The target is shikimate kinase from Verrucomicrobiae.

Target sequence: MAQATAAENASDTPPNQGRRRNLVLIGFMGTGKSSVGRRVAESLGFQFVDTDQMVIKYAGKSIAQIFADEGEERFRELETEALRRCTLADGQVIATGGGIVTQPRNHGLLQLAGHVVWLTAKPDTVLDRVSRNHDRPLLQTDDPLATIRDLYASRVELYRACAAEEIDTTNLSLEETAHGLSESARIALG

Starting nanobody, numbered sequentially along the chain: EVQLVESGGGLVQAGGSLRLSCAASGFLSDTISMTWYRQAPGKEREWVAAIYRSGRTKYADSVKGRFTISRDNSKNTVYLQMNSLKPEDTAVYYCNVKRLPYEFLIMDYWGQGTQVTVSS

Structure prediction before any mutation:
């Protein structure tokens, strides 16, 4: 990857074989991983990293363009490589794509990357949050709420299996979520 | 890549039945719906029936009670059982798969279509 944000120098890797001192955010779309992650990174003095942005920078094109030109498998390969790069450094808040847990090869990398927190929200709240963005093609489906419920149901056990803890954002503001997550990170990362 | 192959079309007399199949292959994770559309000559493509990931089904009013959509998950195949066929059902029938593999990106996949001709 030409512009990976994680350190590429293997000599910077600490001797700890367990996991890196990073906060890793997983969760479905509309749960605020990037916005919360940026706030938490600021609070902790950590670097904010987004695996989807790493993929975009490396490929020189949007993820939709990657899907159209090169296919989903190529995107998933790049997504895994971005995550692997994140395991090379400490002091990061790592936001991940909502489908990163669907690839079994990412599960060990998530554990190695740091303390994994699942940001969740009820499907109604997810729909409300995503409906405010007119660029979202999900609203073109016949039944957007049913689509969200069904897709979430298909992933919930994967999120649960990968996460060390869960934060339900349904009734929390951005600031409340970021505050709680910062406290959890301080405890988990020592 | 997702590939869709329709089969089961043909010529049938009014009142008869046909069963269409759509076999799907490739990356099918995060599929949200499988849908039949049809297009008669000189007309716009129209939605006919859908089966969603949950198993829920929905039908166009013009086919309710006559058509049944179903799915065999073990074969990644969706079916359209068409009974009491009318000349108005004459069309090329297309299979469509919608997936939501990344955030809000809906990927649409289409088969090449299978011809159904209902003679009166």
């Amino acid at each position: 990857m030409a512009q990976a944000t994680a350190a590429e120098n293997a000599s910077d890797t600490p001797p700890n074989q367990g996991r890196r001192r990073n906060l890793v955010l997983i969760g479905f779309m509309g749960t605020g991983k990037s916005s919360v992650g940026r706030r938490v990174a600021e609070s902790l003095g950590f670097q904010f990293v987004d695996t989807d942005q790493m993929v975009i920078k490396y490929a020189g094109k949007s993820i939709a363009q990657i899907f159209a030109d090169e296919g989903e498998e190529r995107f998933r390969e790049l997504e895994t490589e971005a995550l692997r790069r994140c395991t090379l450094a400490d002091g990061q808040v790592i936001a991940t794509g909502g489908g990163i847990v669907t690839q079994p090869r990412n599960h060990g990398l998530l554990q190695l990357a740091g303390h994994v927190v699942w940001l969740t929200a009820k499907p109604d709240t997810v729909l409300d949050r995503v409906s405010r963005n007119h660029d979202r093609p999900l609203l073109q489906t016949d039944d957007p709420l049913a689509t969200i419920r069904d897709l979430y149901a298909s992933r919930v056990e994967l999120y649960r299996a990968c996460a060390a803890e869960e934060i339900d954002t349904t009734n929390l503001s951005l600031e409340e979520t970021a505050h709680g997550l910062s406290e959890s990170a301080r405890i988990a990362l020592g | 890549e997702v590939q869709l192959v329709e089969s089961g079309g043909g010529l049938v007399q009014a009142g008869g039945s046909l069963r269409l199949s759509c076999a799907a292959s490739g990356f099918l994770s995060d599929t949200i719906s499988m849908t039949w559309y049809r297009q008669a000559p000189g007309k716009e493509r129209e939605w006919v029936a859908a089966i969603y990931r949950s198993g829920r089904t929905k039908y166009a009013d013009s086919v309710k009670g006559r058509f049944t959509i179903s799915r065999d998950n073990s074969k990644n195949t969706v079916y359209l059982q068409m009974n009491s066929l009318k000349p108005e059902d004459t069309a090329v029938y297309y299979c469509n798969v919608k997936r939501l593999p990344y955030e809000f990106l809906i990927m649409d996949y289409w088969g090449q279509g299978t011809q159904v001709t209902v003679s009166s």

All structures and binding effects described here come from computation rather than measurement.

The first design makes two swaps in the binder's CDR3, Arg99His and Pro101Thr. Arg99 forms a salt bridge with the target's Glu72, while Pro101 rests against target Phe67 and Glu72 and hydrogen bonds through its backbone to target Arg76. The swaps make predicted binding much weaker, and the starting sequence remains the parent. No reliable binding position emerges. Histidine, shorter and mostly uncharged, probably cannot sustain the salt bridge, although either swap could be responsible.

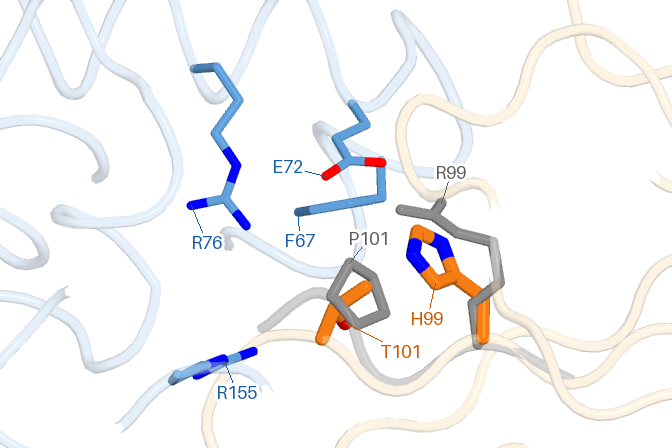
Pro101Thr and Arg99His are laid onto the parent's pose near target Phe67, Glu72 and Arg76, with old side chains gray, new ones orange and target residues blue. Dashes in these pictures mark polar contacts in a single prediction; the discussion ignores those that don't recur across predictions.

Arg56Tyr and Leu105Phe come next. Arg56, in CDR2, pairs with the target's Asp150, and Leu105, in CDR3, lies against target Ala64 and Phe67. These swaps in the binder are expected to leave affinity about intact, so the parent stays. Tyr56 only grazes target Asp143, and Phe105 keeps the Phe67 contact. New hydrogen bonds from binder Arg53 and Ser54 to Asp150 may offset the lost salt bridge.

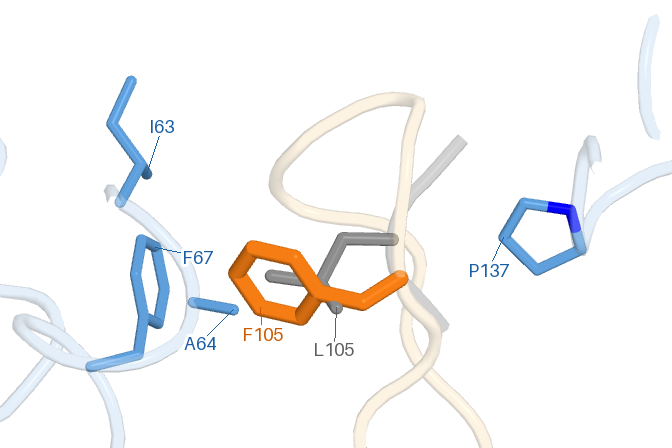
Leu105Phe is shown with target Ile63, Ala64, Phe67 and Pro137.

In the design with Tyr52Arg and Phe104Tyr, CDR2 gives up a tyrosine that hydrogen bonds to target Asp142, and CDR3 a phenylalanine that touches target Met29, Val130, Pro137 and Leu138. For this variant, the predicted affinity improves, and it becomes the parent sequence. Arg52 forms salt bridges with the target's Asp142 and Asp150, hydrogen bonds to its Thr147 and lies against its Ala146. Tyr104 retains only Pro137. A positive charge between acidic side chains is the likelier source of the gain, though the swaps are not tested separately.

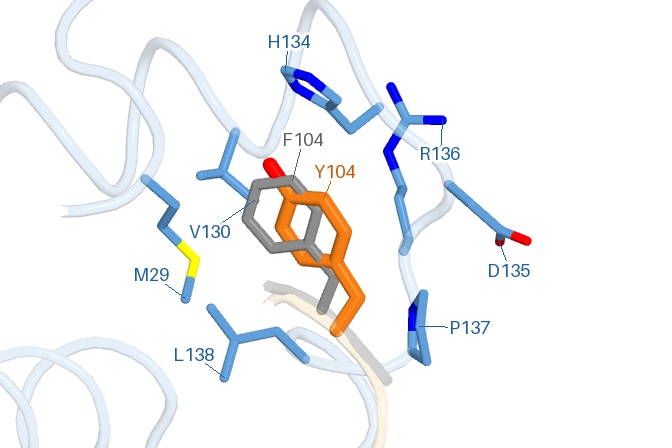
Phe104Tyr is shown with target Met29, Val130, Arg136, Pro137 and Leu138.

The following design combines Phe27Tyr, Arg53Leu and Glu103Asp. In the parent, Phe27 of CDR1 has no stable contact, Arg53 leans on target Asp150 and Ser154, and Glu103 touches target Met29 and hydrogen bonds to the backbone of target Gly98. The swaps make modelled binding stronger, and all three are carried forward. Tyr27 settles against the target's Glu72 and Glu73, Leu53 stays on Asp150, and Asp103 keeps Met29 while pairing with target Arg136. The added CDR1 contact and ion pair plausibly outweigh binder Tyr102's loss of its hydrogen bond to target Asp52.

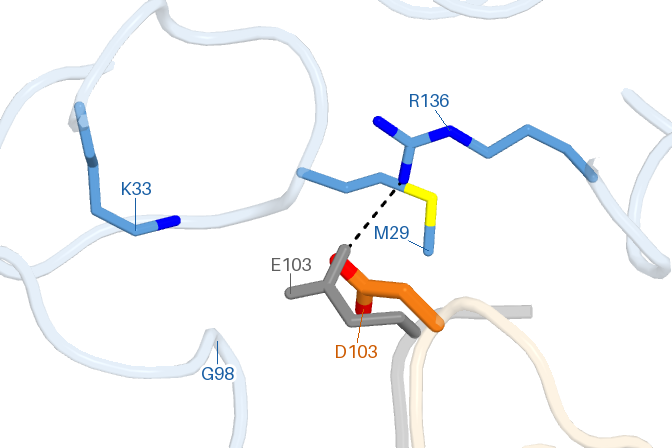
Glu103Asp is shown with target Met29, Lys33, Gly98 and Arg136.

Ser29Thr, Thr31Ile and Pro101Val are then made together. Ser29 has no lasting contact, Thr31 brushes target Leu151, and Pro101 touches target Phe67 and bonds through its backbone to target Arg76. These swaps are expected to lower affinity, and the parent is kept. Thr29 and Ile31 add no contact. Val101 still meets Phe67, but the bond to Arg76 disappears, as does the salt bridge from binder Asp103 to target Arg136. The loop may have shifted, with no single swap clearly to blame.

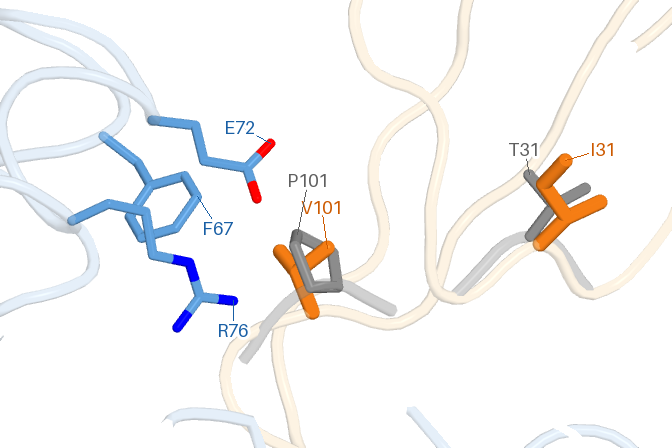
Pro101Val and Thr31Ile are shown with target Phe67, Glu72 and Arg76.

Pro101Val is next paired with Tyr102Ser, which removes a ring lying against the target's Ile63 and Phe67. The computed affinity improves, and this design becomes the parent sequence. Val101 now preserves both the Phe67 contact and the backbone bond to Arg76, while Ser102 only skims target Ile63 and Phe75. In CDR1, Tyr27 gains contact with target Arg76 and Gln103, and Ser29 with target Thr102. A smaller residue at 102 may let the binder seat differently. Valine at 101 has appeared in both a predicted loss and a predicted gain, so its value seems to depend on context.

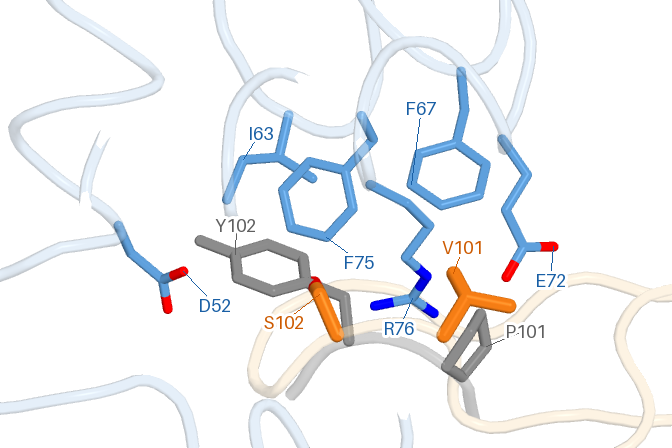
Pro101Val and Tyr102Ser are shown with target Ile63, Phe67, Phe75 and Arg76.

Asp103Ala and Ile106Leu both alter CDR3. In the new parent, Asp103 touches target Met29 and bonds to the backbone of target Gly98, despite the like charge of target Asp52 nearby. Ile106 rests on target Pro137. The swaps make predicted binding far weaker and are dropped. The model finds no dependable pose. Alanine's side chain cannot hydrogen bond, and leucine branches differently from isoleucine, so either could unsettle the loop.

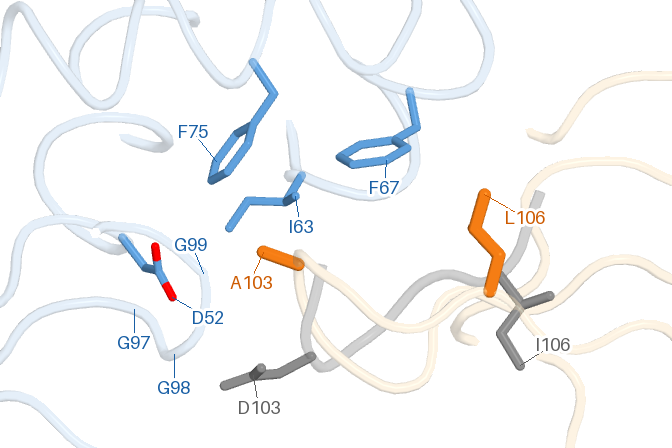
Asp103Ala and Ile106Leu are shown with target Asp52, Phe67 and Gly97 to Gly99.

Another design carries Ser29Thr and Met107Lys. Ser29 touches the target's Thr102, and Met107, in CDR3, lightly meets its Phe67. The pair is expected to leave affinity essentially unchanged, and the parent stands. Thr29 keeps the same partner, and Lys107 lies against Phe67. Threonine resembles serine, and lysine's hydrocarbon stem can probably stand in for methionine.

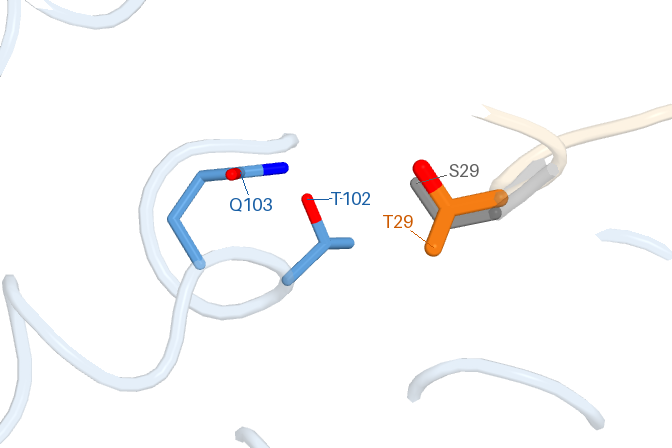
Ser29Thr is shown with target Thr102 and Gln103.

Leu105Tyr and Tyr109His replace the leucine on target Ala64 and Phe67 and a CDR3 tyrosine that just reaches target Glu72. For this variant, the predicted affinity declines sharply, so neither swap is kept. Tyr105 holds only Phe67, His109 has no stable partner, and binder Tyr27 leaves target Glu72 and Glu73. Phenylalanine was tolerated at 105 in an earlier parent, so a ring alone is an unlikely cause. The added hydroxyl or the loss of Tyr109 may be what disturbs the fit.

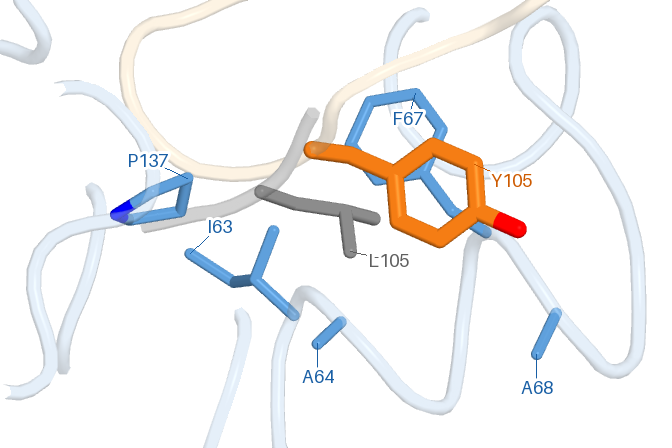
Leu105Tyr is shown with target Ile63, Ala64, Phe67, Ala68 and Pro137.

Leu53His is combined with Arg99His. Leu53 lies against target Asp150, and Arg99 pairs with target Glu72 while sitting near target Arg76, another positive charge. The swaps make computed binding much weaker and are discarded. No convincing complex forms. Both designs containing His99 end this way, which points toward the Glu72 salt bridge without clearing His53.

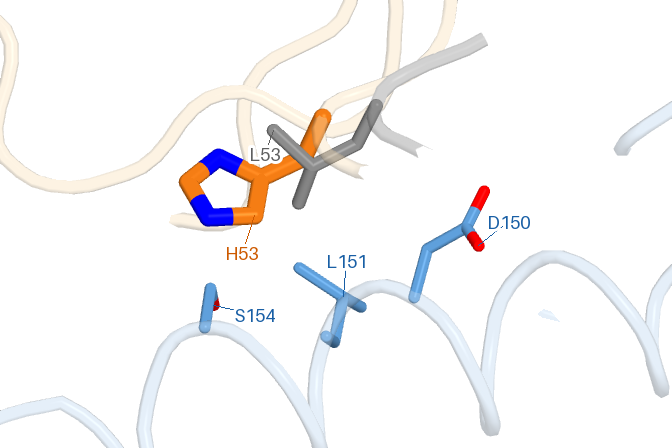
Leu53His is shown with target Asp150, Leu151 and Ser154.

Ser29Thr and Met107Lys, at the contacts with target Thr102 and Phe67, are now joined by Lys98Arg, at a CDR3 position with no regular partner. The three swaps are expected to leave affinity about intact, and the parent is retained. Thr29 and Lys107 behave as before, and Arg98 also stays off the target. Exchanging one positive side chain for another here appears to matter little.

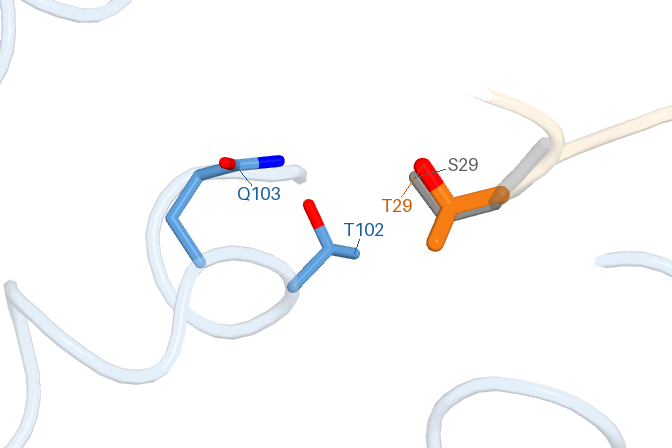
Ser29Thr is shown beside the target's Thr102 and Gln103.

Tyr27Trp and Ser54Phe enlarge residues in CDR1 and CDR2. Tyr27 lies against the target's Glu72, Glu73, Arg76 and Gln103 and hydrogen bonds to Glu73, whereas Ser54 grazes its Asp150. The modelled affinity declines, and the parent stays. Phe54 spreads over target Asp150, Ala153 and Ser154, but Trp27 makes no stable contact, and binder Ser29 and Ile32 lose target Thr102 and Leu151, respectively. The larger ring probably does not fit the tyrosine's site, and the CDR2 gains seem not to compensate.

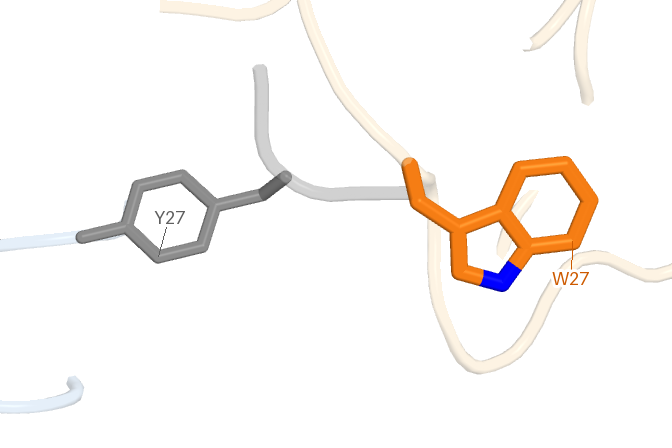
Tyr27Trp is shown with the parent laid onto the new pose, where no target residue is close enough to draw.

Ser29Tyr, Val101Thr and Ile106Arg change the residues touching target Thr102, Phe67 and Pro137, respectively. They make predicted binding far weaker and are not adopted. The binder has no well-defined position. Polar or charged groups may suit the nonpolar Phe67 and Pro137 poorly, and tyrosine may crowd position 29, but these effects cannot be separated.

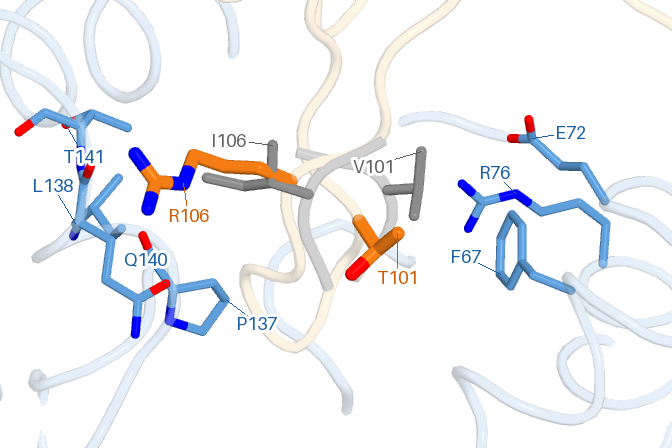
Val101Thr and Ile106Arg are laid onto the parent's pose near target Phe67, Arg76, Pro137 and Leu138.

The next design contains Arg52Asn, Ser54Arg and Tyr104His. Arg52 bridges the target's Asp142 and Asp150, Ser54 brushes Asp150, and Tyr104 rests on target Arg136. These swaps are expected to lower affinity, leaving the parent in place. Asn52 offers only a hydrogen bond to Asp150, Arg54 touches that residue without forming a salt bridge, and His104 stays on Arg136 and hydrogen bonds to it. The lost ion pairs are the likeliest cost, and an arginine two positions along does not restore them.

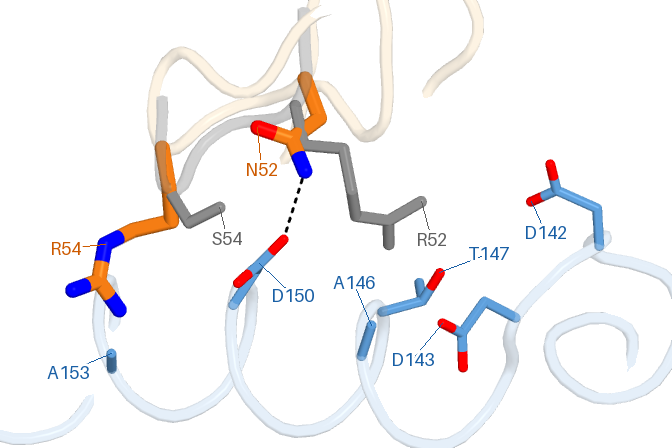
Arg52Asn and Ser54Arg are shown with target Asp142, Ala146, Thr147 and Asp150.

Arg52Ser, Leu100Arg and Ile106Leu replace that same bridging arginine, a CDR3 leucine against target Met29 and Leu151, and the isoleucine on target Pro137. For this variant, the predicted affinity declines steeply, and the swaps are dropped. No trustworthy pose results. Removing a charge from an acidic site and adding one to a hydrophobic site could each be costly, and Leu106 may contribute.

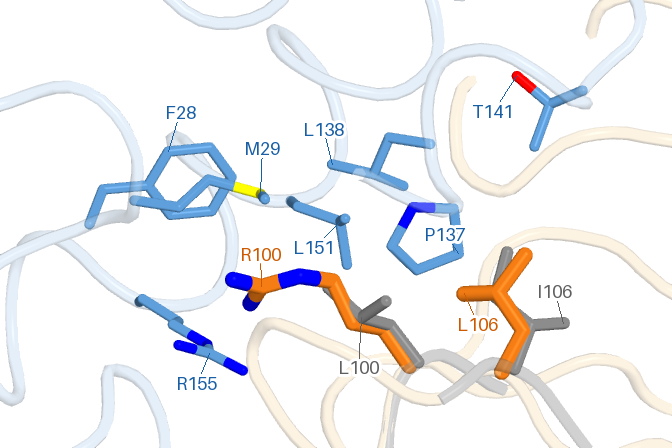
Leu100Arg and Ile106Leu are shown with target Met29, Pro137, Leu138, Leu151 and Arg155.

Ser54Arg, Lys58Thr and Tyr109Lys alter residues that only lightly touch target Asp150, Asp142 and Glu72, respectively. They make computed binding weaker, so the parent remains. Arg54 now forms a salt bridge with Asp150 and touches target Ala153, but Thr58 and Lys109 lack stable partners, and binder Tyr27 again leaves target Glu72 and Glu73. Both replacements of Tyr109 coincide with this shift, suggesting that it helps position CDR1.

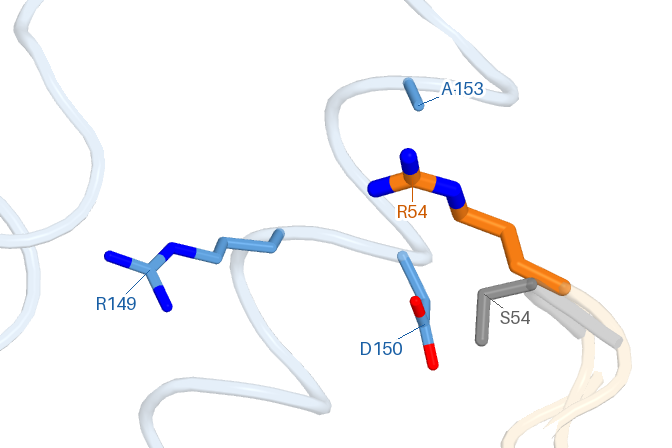
Ser54Arg is shown with target Arg149, Asp150 and Ala153.

Arg99Lys and Tyr104Glu exchange the arginine paired with target Glu72 and the ring on target Arg136. These swaps are expected to lower affinity greatly and are not kept. Lys99 preserves its salt bridge, and Glu104 makes one with Arg136, so the local contacts do not explain the result. Binder Tyr27, however, loses target Glu72, Arg76 and Gln103, which may reflect a less favorable seating overall.

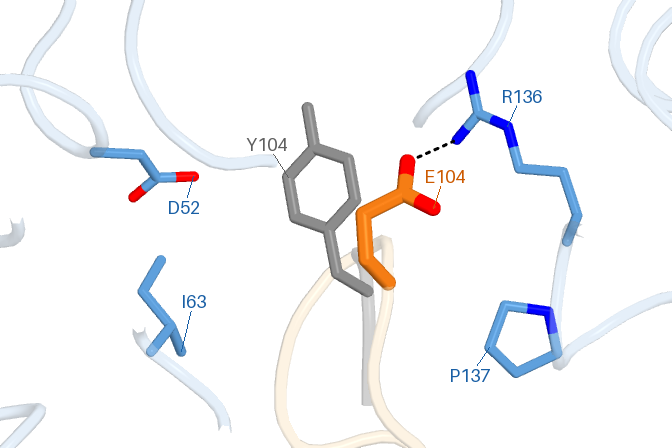
Tyr104Glu is shown with target Asp52, Ile63, Arg136 and Pro137.

Tyr27Phe, Arg99Lys and Met107Lys change the tyrosine bonded to target Glu73, the arginine paired with target Glu72 and the methionine grazing target Phe67. The predicted affinity declines, and the parent is kept. Lys99 and Lys107 retain their partners, but Phe27 touches only target Thr102 and Gln103 and has no hydroxyl to offer Glu73. Since Met107Lys appears in two neutral designs, Phe27 and Lys99 are the likelier causes.

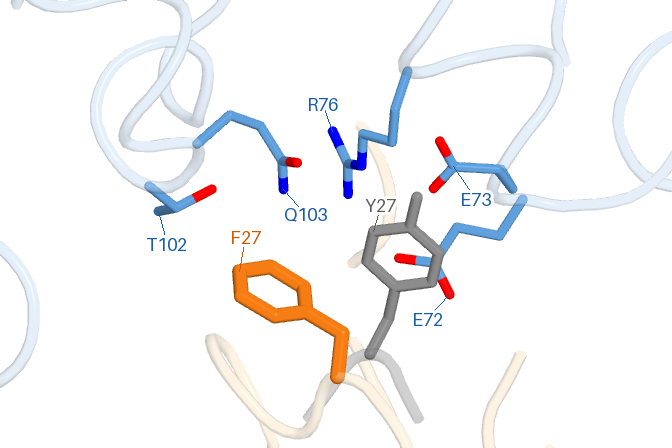
Tyr27Phe is shown with target Glu72, Glu73, Arg76, Thr102 and Gln103.

The best design overall is therefore the parent established by Pro101Val and Tyr102Ser, which also carries Phe27Tyr, Tyr52Arg, Arg53Leu, Glu103Asp and Phe104Tyr. It is predicted to bind far more strongly than the starting nanobody, with a confidently modelled interface.

Final sequence: EVQLVESGGGLVQAGGSLRLSCAASGYLSDTISMTWYRQAPGKEREWVAAIRLSGRTKYADSVKGRFTISRDNSKNTVYLQMNSLKPEDTAVYYCNVKRLVSDYLIMDYWGQGTQVTVSS

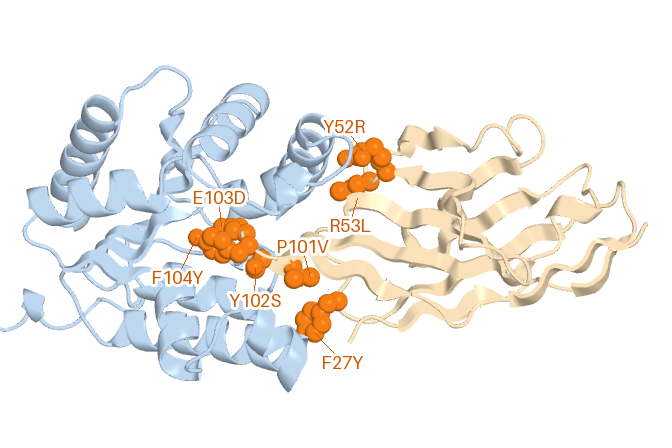
The final complex is shown with the target pale blue, the binder pale orange and side chains that differ from the start as orange spheres.

Against this target, the predictions favor a binder that engages two acidic patches and the nonpolar surfaces near them. Arginine at binder position 52 suits target Asp142 and Asp150, and arginine at 99 suits target Glu72. Tyrosine at 27 supplies a ring and a hydroxyl for the site around target Glu73, perhaps supported by binder Tyr109. Binder Asp30, never varied, pairs with target Arg155.

In CDR3, the favored pattern is aliphatic side chains on nonpolar surfaces: Leu100 on target Met29 and Leu151, Val101 and Leu105 on target Phe67, and Ile106 on target Pro137. It also includes a small serine at 102 alongside Val101, aspartate at 103 to hydrogen bond to the backbone of target Gly98, and tyrosine at 104 against target Arg136. Binder positions 29, 98 and 107 tolerate the modest changes Ser29Thr, Lys98Arg and Met107Lys.

Although these swaps are only tested in combination, the predictions argue against replacing either key arginine, putting charge at 100 or 106, or introducing threonine at 101 or tyrosine at 105. They also disfavor changes that pull Tyr27 from its site, even when a new salt bridge forms elsewhere.